Antibody Fv designs against a bacterial single-stranded DNA-binding protein

The surface that the starting antibody Fv covered on this bacterial single-stranded DNA-binding protein spanned several strands, neighbouring loops and part of a helix, with charged side chains set among nonpolar and aromatic ones. All structures and binding effects described here were predicted by computation, and none was measured experimentally.

Target sequence: MNNITNDCRFLGRLVSDPNLIKTKNDVDLVTFTLAIPEYRKERTGEKKRNVSYFDFEAWDTGATTIAKYSRKGDEIFVHASARPNNWTDKAGRKNYQVKFRVKEFKLFNYHSDDKETGDTQEEEVTQEEFNTV

Starting Fv: VH: QVQLQQSGAELMKPGASVKISCKSTGYTYSSKSMEWIKQRPGHGLEWIGEINPKFGRTNYNEKFKGKATFTADTSSNTAYMQLSSLTFEDSAVYYCARDLFSAPPDDDSYWGQGTSVTVSS VL: DIVMTQSPSSLSASLGGRVTITCKASQDIDDFVGWYQHRPGKGPRLLIHYSSELAPGIPSRFSGGGSGRDYSFNISNLEPEDIATYYCLQAFYPSTFGGGTKLEIK

Computed backbone of the complex, before any changes:
Amino acid sequence: MNNITNDCRFLGRLVSDPNLIKTKNDVDLVTFTLAIPEYRKERTGEKKRNVSYFDFEAWDTGATTIAKYSRKGDEIFVHASARPNNWTDKAGRKNYQVKFRVKEFKLFNYHSDDKETGDTQEEEVTQEEFNTV
Amino acid sequence: QVQLQQSGAELMKPGASVKISCKSTGYTYSSKSMEWIKQRPGHGLEWIGEINPKFGRTNYNEKFKGKATFTADTSSNTAYMQLSSLTFEDSAVYYCARDLFSAPPDDDSYWGQGTSVTVSS
Amino acid sequence: DIVMTQSPSSLSASLGGRVTITCKASQDIDDFVGWYQHRPGKGPRLLIHYSSELAPGIPSRFSGGGSGRDYSFNISNLEPEDIATYYCLQAFYPSTFGGGTKLEIK
């Protein structure tokens, strides 16, 4: 089932290790931030680079997979939906932000020490097609 | 209020092994990696490697494979580094750190106080 | 391994002054560089991450920049507590530090 009205795709690198927690309902949740570069060619022919930081969340099996096999600096492709992330702080100030909920992802990085676990990025891609919460 | 408390200084003979501990306090168990750094006088800082204590995943700097071994005990929030077959070049201060390269905007980098290892005959 | 060539190895400056430290990576590192302060008797402290982003609680007199292979770190309005050794770090696997820069204040 495709939801074309809220459909975002990102390719970026984790700026830090993913943060895995358990919710009150004993559900796994991972949060992470991606650095997403965009390049623009100036009239002089020179490339200009701008970097955006976006926050992501993944749930259930996707959460534990990302937390287990990703580290800072790793590249990840994310298929996500945009979600509001709004709150009022203790000072009464209203905060309006966006967070992206992961639907699907693909991990690209391979580390020689990770081979001891028997995991490969190809196997992780197959598992990463879960459409979670 | 997160603190990393490392074990005390060690005086060791060549050929021995030493195990350094790094205990996290102030937070519950973290799924982020614990990183280990060596500082030898006059040589600056070297990254030894990391362990993810939740999953046991380790990554070692090639220079330290066979020298350093990481373990973790999640029930006590303690990470360990064992250095084997000690030589005079292993004399250094060793640090543990969490979030060595943290994400904006709210992540803090936390370091232990360091553990001095002196190898002498 | 990615080599981080940091310069200068030492420098001396006056209170209230400004200093610049550079790191050159042996390959493009996509801004995955951080800057650490290591004061005598203290653990290292992250000042700048992802090339130019201030770590939490770090005053704006510290700044960083650069791209590709060439990165810089600046301290303005030098204070006595800035006496330290400063390191760049690239965060890819395996992570590597620059050789360090020892700052003295006259």

Residues are numbered sequentially along each chain, not by an antibody numbering scheme. H: and L: mark the heavy and light chains, and residues without a prefix belong to the target. Initially, the heavy chain lay against Asp17, Leu20, Ala67, Lys68, Arg71 and Lys72. The light chain covered Val15, Val51 and Tyr53 and formed salt bridges with Arg13 and Arg49. Each design was made from the running best and compared with it.

L:Y50E, in CDR-L2, made the modelled interface deteriorate sharply. L:Tyr50 had rested on Ala35, Val51 and Tyr53, whereas the glutamate variant could not be placed reliably on the target. A carboxylate was probably a poor substitute for a ring on this largely nonpolar strand surface.

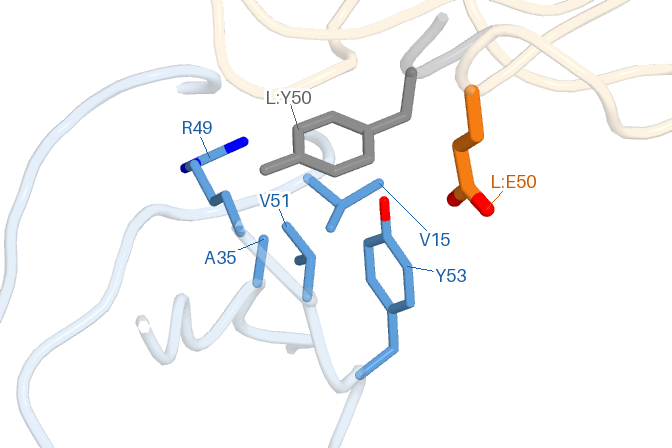
L:Y50E near Ala35, Val51 and Tyr53, with the old side chain in gray, the new one in orange and target residues in blue. Each close-up shows one of several predicted models, with close polar atoms joined by dashes; a bond that most other predictions lack is treated as absent in the text.

H:F55L + H:P104T + L:D30Y + L:D31E ranked about level with the starting design, which remained the running best. The Fv adopted a different pose. In CDR-H2, H:Phe55 had lain on the helix at Ala67 and Lys68, while H:Leu55 met Glu122. In CDR-H3, H:Pro104 had grazed Val15 and Thr33, and the threonine found no lasting partner. The CDR-L1 salt bridges to Arg13 and Arg49 disappeared: L:Tyr30 instead lay against Arg9 and Phe77 and hydrogen-bonded to Glu104, and L:Glu31 held no consistent contact. The tie therefore said little about any one mutation at the original site.

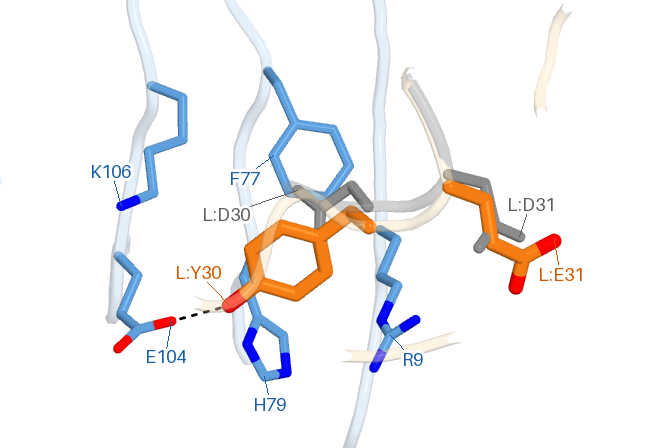
L:D30Y and L:D31E with Arg9, Phe77 and Glu104, the old binder superimposed on the new pose.

With H:A103P, in CDR-H3, the modelled interface improved, and this design became the running best. The alanine had only brushed Val15 and Ser16, and the proline had no persistent target contact. Elsewhere, L:Phe32 gained packing against Lys72, while H:Glu35 lost its salt bridge to that lysine. Proline restricts the backbone, so the benefit may have come from a better-defined loop shape.

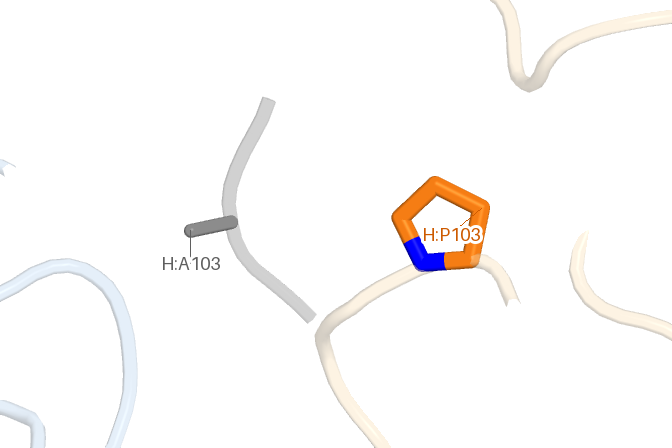
H:A103P, with the old binder superimposed on the new pose and no target residue near enough to show.

H:D107G, further along the same loop, ranked lower. Neither aspartate nor glycine engaged the target consistently. The H:Glu35 salt bridge returned, but Lys72 lost its packing with L:Phe32 and its hydrogen bond to the L:Ala91 backbone. Glycine may have loosened CDR-H3 and indirectly disturbed the residues around Lys72.

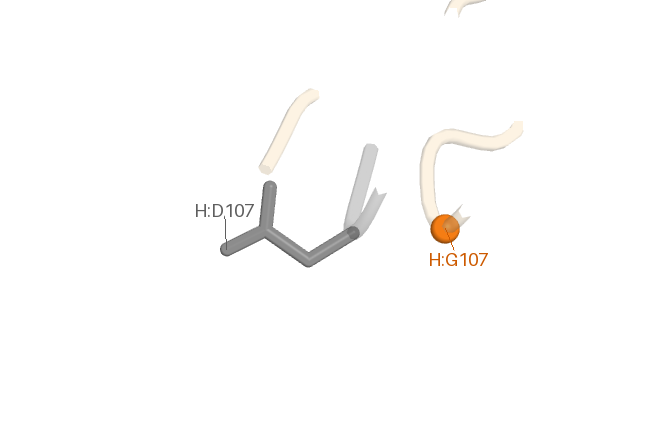
H:D107G, with no target residue near enough to show.

The modelled interface also deteriorated with L:Y93R, in CDR-L3. The tyrosine had hydrogen-bonded to Asp17 and packed against Arg71 and Lys72, whereas the arginine sat near the like charge of Arg13. Although H:Arg57 gained packing on Arg71 and L:Ser95 a hydrogen bond to Lys72, both H:Phe101 and L:Phe32 lost hold of Lys72, and L:Glu53 left the target's Tyr53. In this setting, charge repulsion and reduced aromatic cover of Lys72 were plausible costs.

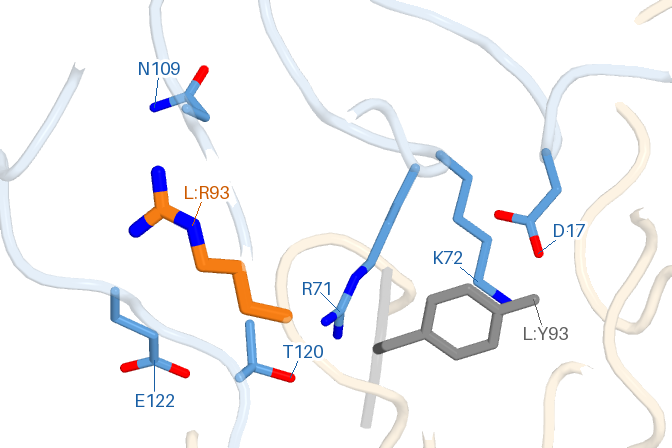
L:Y93R with Asp17, Arg71 and Lys72.

L:D30Y, now on its own, ranked far lower. The aspartate had formed a salt bridge with Arg13, and the tyrosine variant gave no dependable binding pose. That charge pair probably helped anchor this orientation, since the earlier design containing L:Tyr30 had held its rank in a different pose and with other mutations.

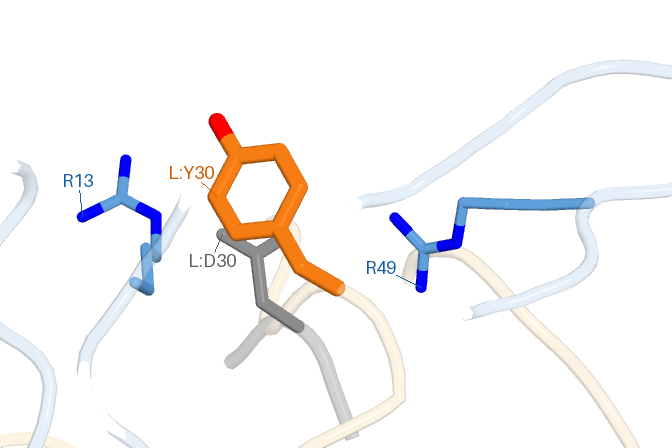
L:D30Y with Arg13 and Arg49.

H:Y29F, in CDR-H1, ranked below the running best. Neither ring made sustained contact with the target, but nearby H:Ser31 lost its hydrogen bonds to the backbone of Pro18 and Leu20, along with its packing on Leu20. The H:Glu35 bridge to Lys72 reappeared, and L:Asp30 gained packing on Arg13. The tyrosine hydroxyl may have helped hold CDR-H1 in position.

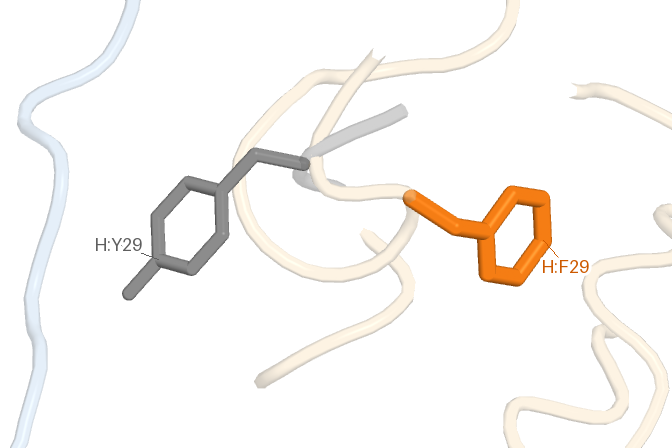
H:Y29F, with the old binder superimposed on the new pose and no target residue near enough to show.

H:F101Y, in CDR-H3, caused a large deterioration of the modelled interface. The phenylalanine had packed against Lys72, and with tyrosine the placement of the Fv became uncertain. The site may have offered neither room nor a hydrogen-bond partner for the added hydroxyl.

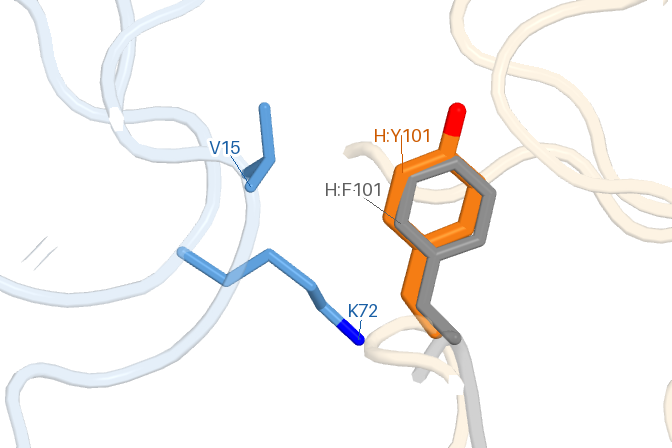
H:F101Y with Val15 and Lys72, the variant superimposed on the earlier pose.

H:K32Y + L:D31P ranked far lower. In CDR-H1, H:Lys32 had lain against Asn19, and in CDR-L1, L:Asp31 had paired with Arg49. No reliable pose emerged for the variant. The bulkier ring, the lost charge or proline's backbone constraint could each have contributed.

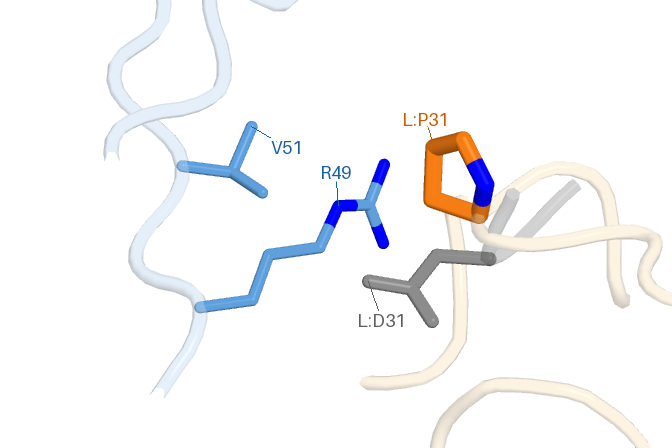
L:D31P with Arg49 and Val51, the variant superimposed on the earlier pose.

For H:K32Y + L:Y93R, the modelled interface deteriorated severely. The mutations replaced the lysine beside Asn19 and the tyrosine that met Asp17, Arg71 and Lys72, and the resulting pose was again unreliable. Because L:Y93R alone had cost less on the same background, H:K32Y probably added to the damage, although it was never tested singly.

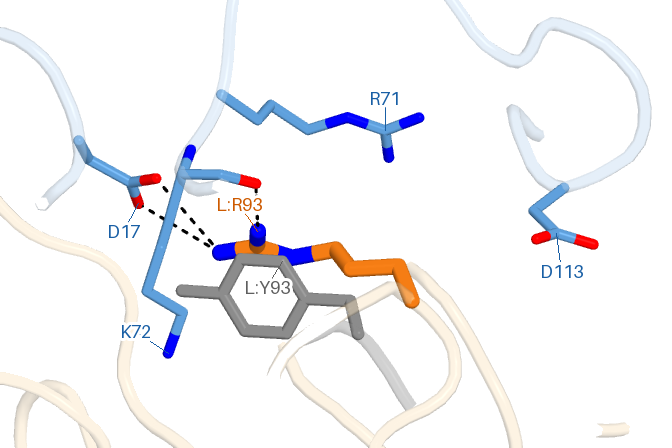
L:Y93R with Asp17, Arg71 and Lys72.

H:S102N + L:F32P + L:Y50K + L:E53Y ranked higher and was carried forward as the running best. The pose shifted. Where H:Ser102 had only skimmed Ser16, the longer asparagine packed on Val15 and hydrogen-bonded to Thr33. L:Phe32 had covered Arg13 to Val15, Lys72 and Gly73, while the compact proline sat on Val15 and Tyr53. L:Lys50 kept the tyrosine's contact with Tyr53 but not those with Ala35 and Val51. L:Tyr53 touched the target's Tyr53 only lightly, where the glutamate had packed against it.

Around Arg49, the L:Asp31 salt bridge gave way to packing by L:Asp30 and a hydrogen bond from framework L:Ser67 to the target backbone. L:Tyr93 lost its bond to Asp17. A better fit around Val15 and Thr33 may have driven the gain, but no single mutation could be credited.

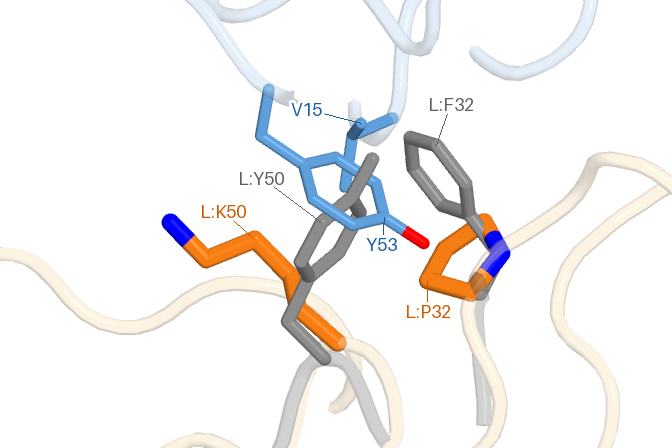
L:F32P and L:Y50K with Val15 and Tyr53, the old binder superimposed on the new pose.

With L:Y93R + L:S95Y, the modelled interface improved, giving a new running best. L:Tyr93 had by then no stable contact, and L:Ser95 had hydrogen-bonded to Lys72. Both new side chains packed against Lys72, presumably along its hydrocarbon stem. As the pose shifted, H:Asn52 gained a hydrogen bond to Asp17, H:Phe101 and H:Asn102 engaged Ser16, and H:Glu50 no longer sat near the like charge of Asp17. H:Arg57 lost its bond to the Lys68 backbone. Unlike the earlier L:Y93R designs, this one sacrificed no steady L:Tyr93 contacts and added a neighbouring ring, which may explain the reversal.

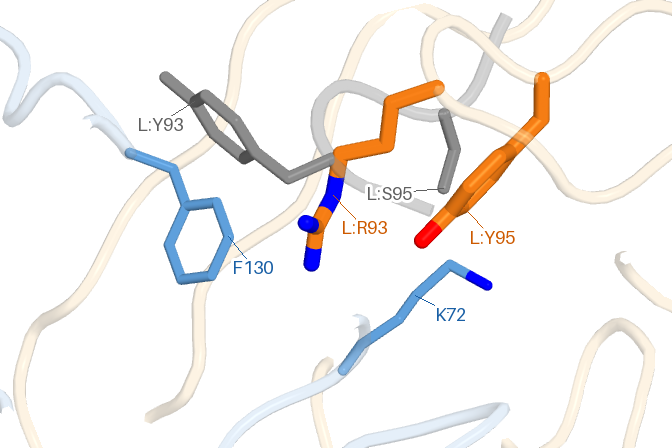
L:Y93R and L:S95Y with Lys72 and Phe130.

L:K50L ranked much lower. In the running best, the lysine both packed on Tyr53 and formed a salt bridge with Asp55. Leucine packed on Val15 and Tyr53 but could not pair with the acid. The pose shifted, and despite new contacts with Leu20, Lys68 and Arg49, Asp17 lost its bonds to H:Asn52 and H:Arg57. Nonpolar packing apparently could not replace the charge pair in this arrangement. The proximity of Asp55 may also have counted against the earlier glutamate.

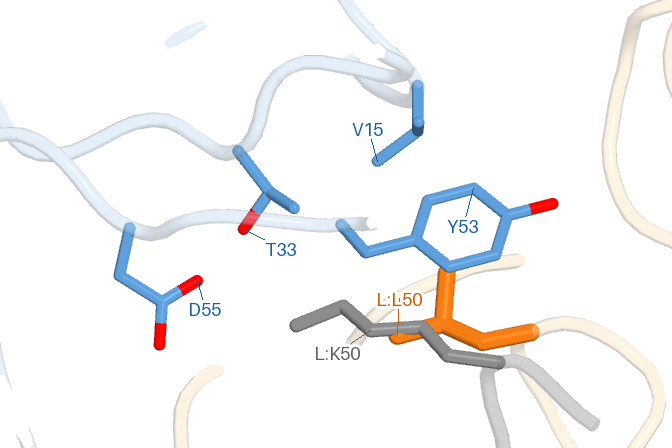
L:K50L with Val15, Tyr53 and Asp55.

H:N52Q + H:K54L, both in CDR-H2, made the modelled interface deteriorate markedly. H:Asn52 had hydrogen-bonded to Asp17, which the longer glutamine merely grazed. H:Lys54 had lightly touched Leu20, Glu116 and Thr117, and the leucine had no regular partner. In the shifted pose, H:Asp107 paired with Lys90 and L:Arg93 with Asp17, but H:Arg57 lost its bridge to Asp17, H:Phe101 left Ser16 and H:Asn102 left Val15. Disruption around Asp17 was a likely cause, although the mutations were not separated.

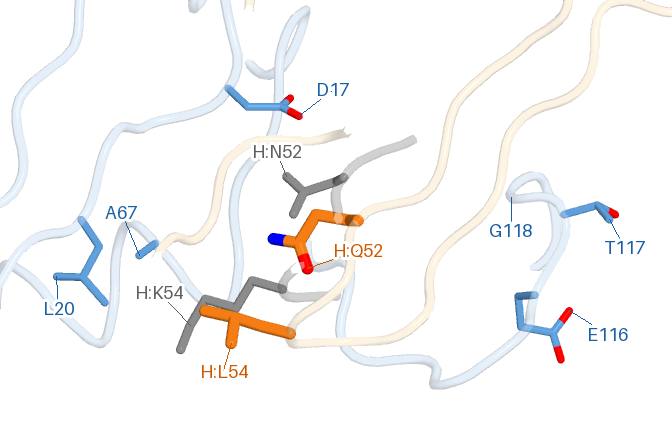
H:N52Q and H:K54L with Asp17, Leu20, Glu116 and Thr117.

The best design overall carried H:S102N + H:A103P + L:F32P + L:Y50K + L:E53Y + L:Y93R + L:S95Y. It ranked far above the starting Fv, and its interface was predicted with confidence.

Best design: VH: QVQLQQSGAELMKPGASVKISCKSTGYTYSSKSMEWIKQRPGHGLEWIGEINPKFGRTNYNEKFKGKATFTADTSSNTAYMQLSSLTFEDSAVYYCARDLFNPPPDDDSYWGQGTSVTVSS VL: DIVMTQSPSSLSASLGGRVTITCKASQDIDDPVGWYQHRPGKGPRLLIHKSSYLAPGIPSRFSGGGSGRDYSFNISNLEPEDIATYYCLQAFRPYTFGGGTKLEIK

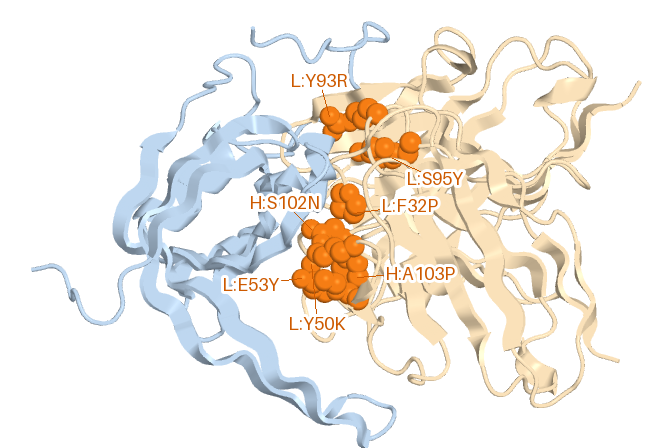
The final complex, with the target in pale blue, the binder in pale orange and side chains that differ from the start as orange spheres.

Overall, the predictions favored a polar network around Asp17, supplied by short hydrogen-bonding side chains at H:Ser33 and H:Asn52 and a positive charge at H:Arg57, with H:Ser31 bonding to the adjacent target backbone. They favored packing around Lys72 by H:Phe101, L:Arg93 and L:Tyr95, an amide at H:Asn102 reaching Ser16 and Thr33, and compact L:Pro32 on Val15 and Tyr53. In the best pose, L:Lys50 provided both a long stem for Tyr53 and a charge for Asp55, while the acids L:Asp30, L:Asp31 and H:Asp108 paired with Arg49, Lys72 and Lys90, respectively. Away from direct contact, H:Pro103, H:Asp107 and H:Tyr29 were preferred to the alternatives tried, possibly for loop shape. The predictions disfavored glutamate or leucine in place of L:Tyr50 or L:Lys50, tyrosine in place of H:Phe101, L:D30Y alone, and the combinations containing H:K32Y or H:N52Q. Arginine in place of L:Tyr93 was favored only alongside L:Tyr95, after the pose had shifted.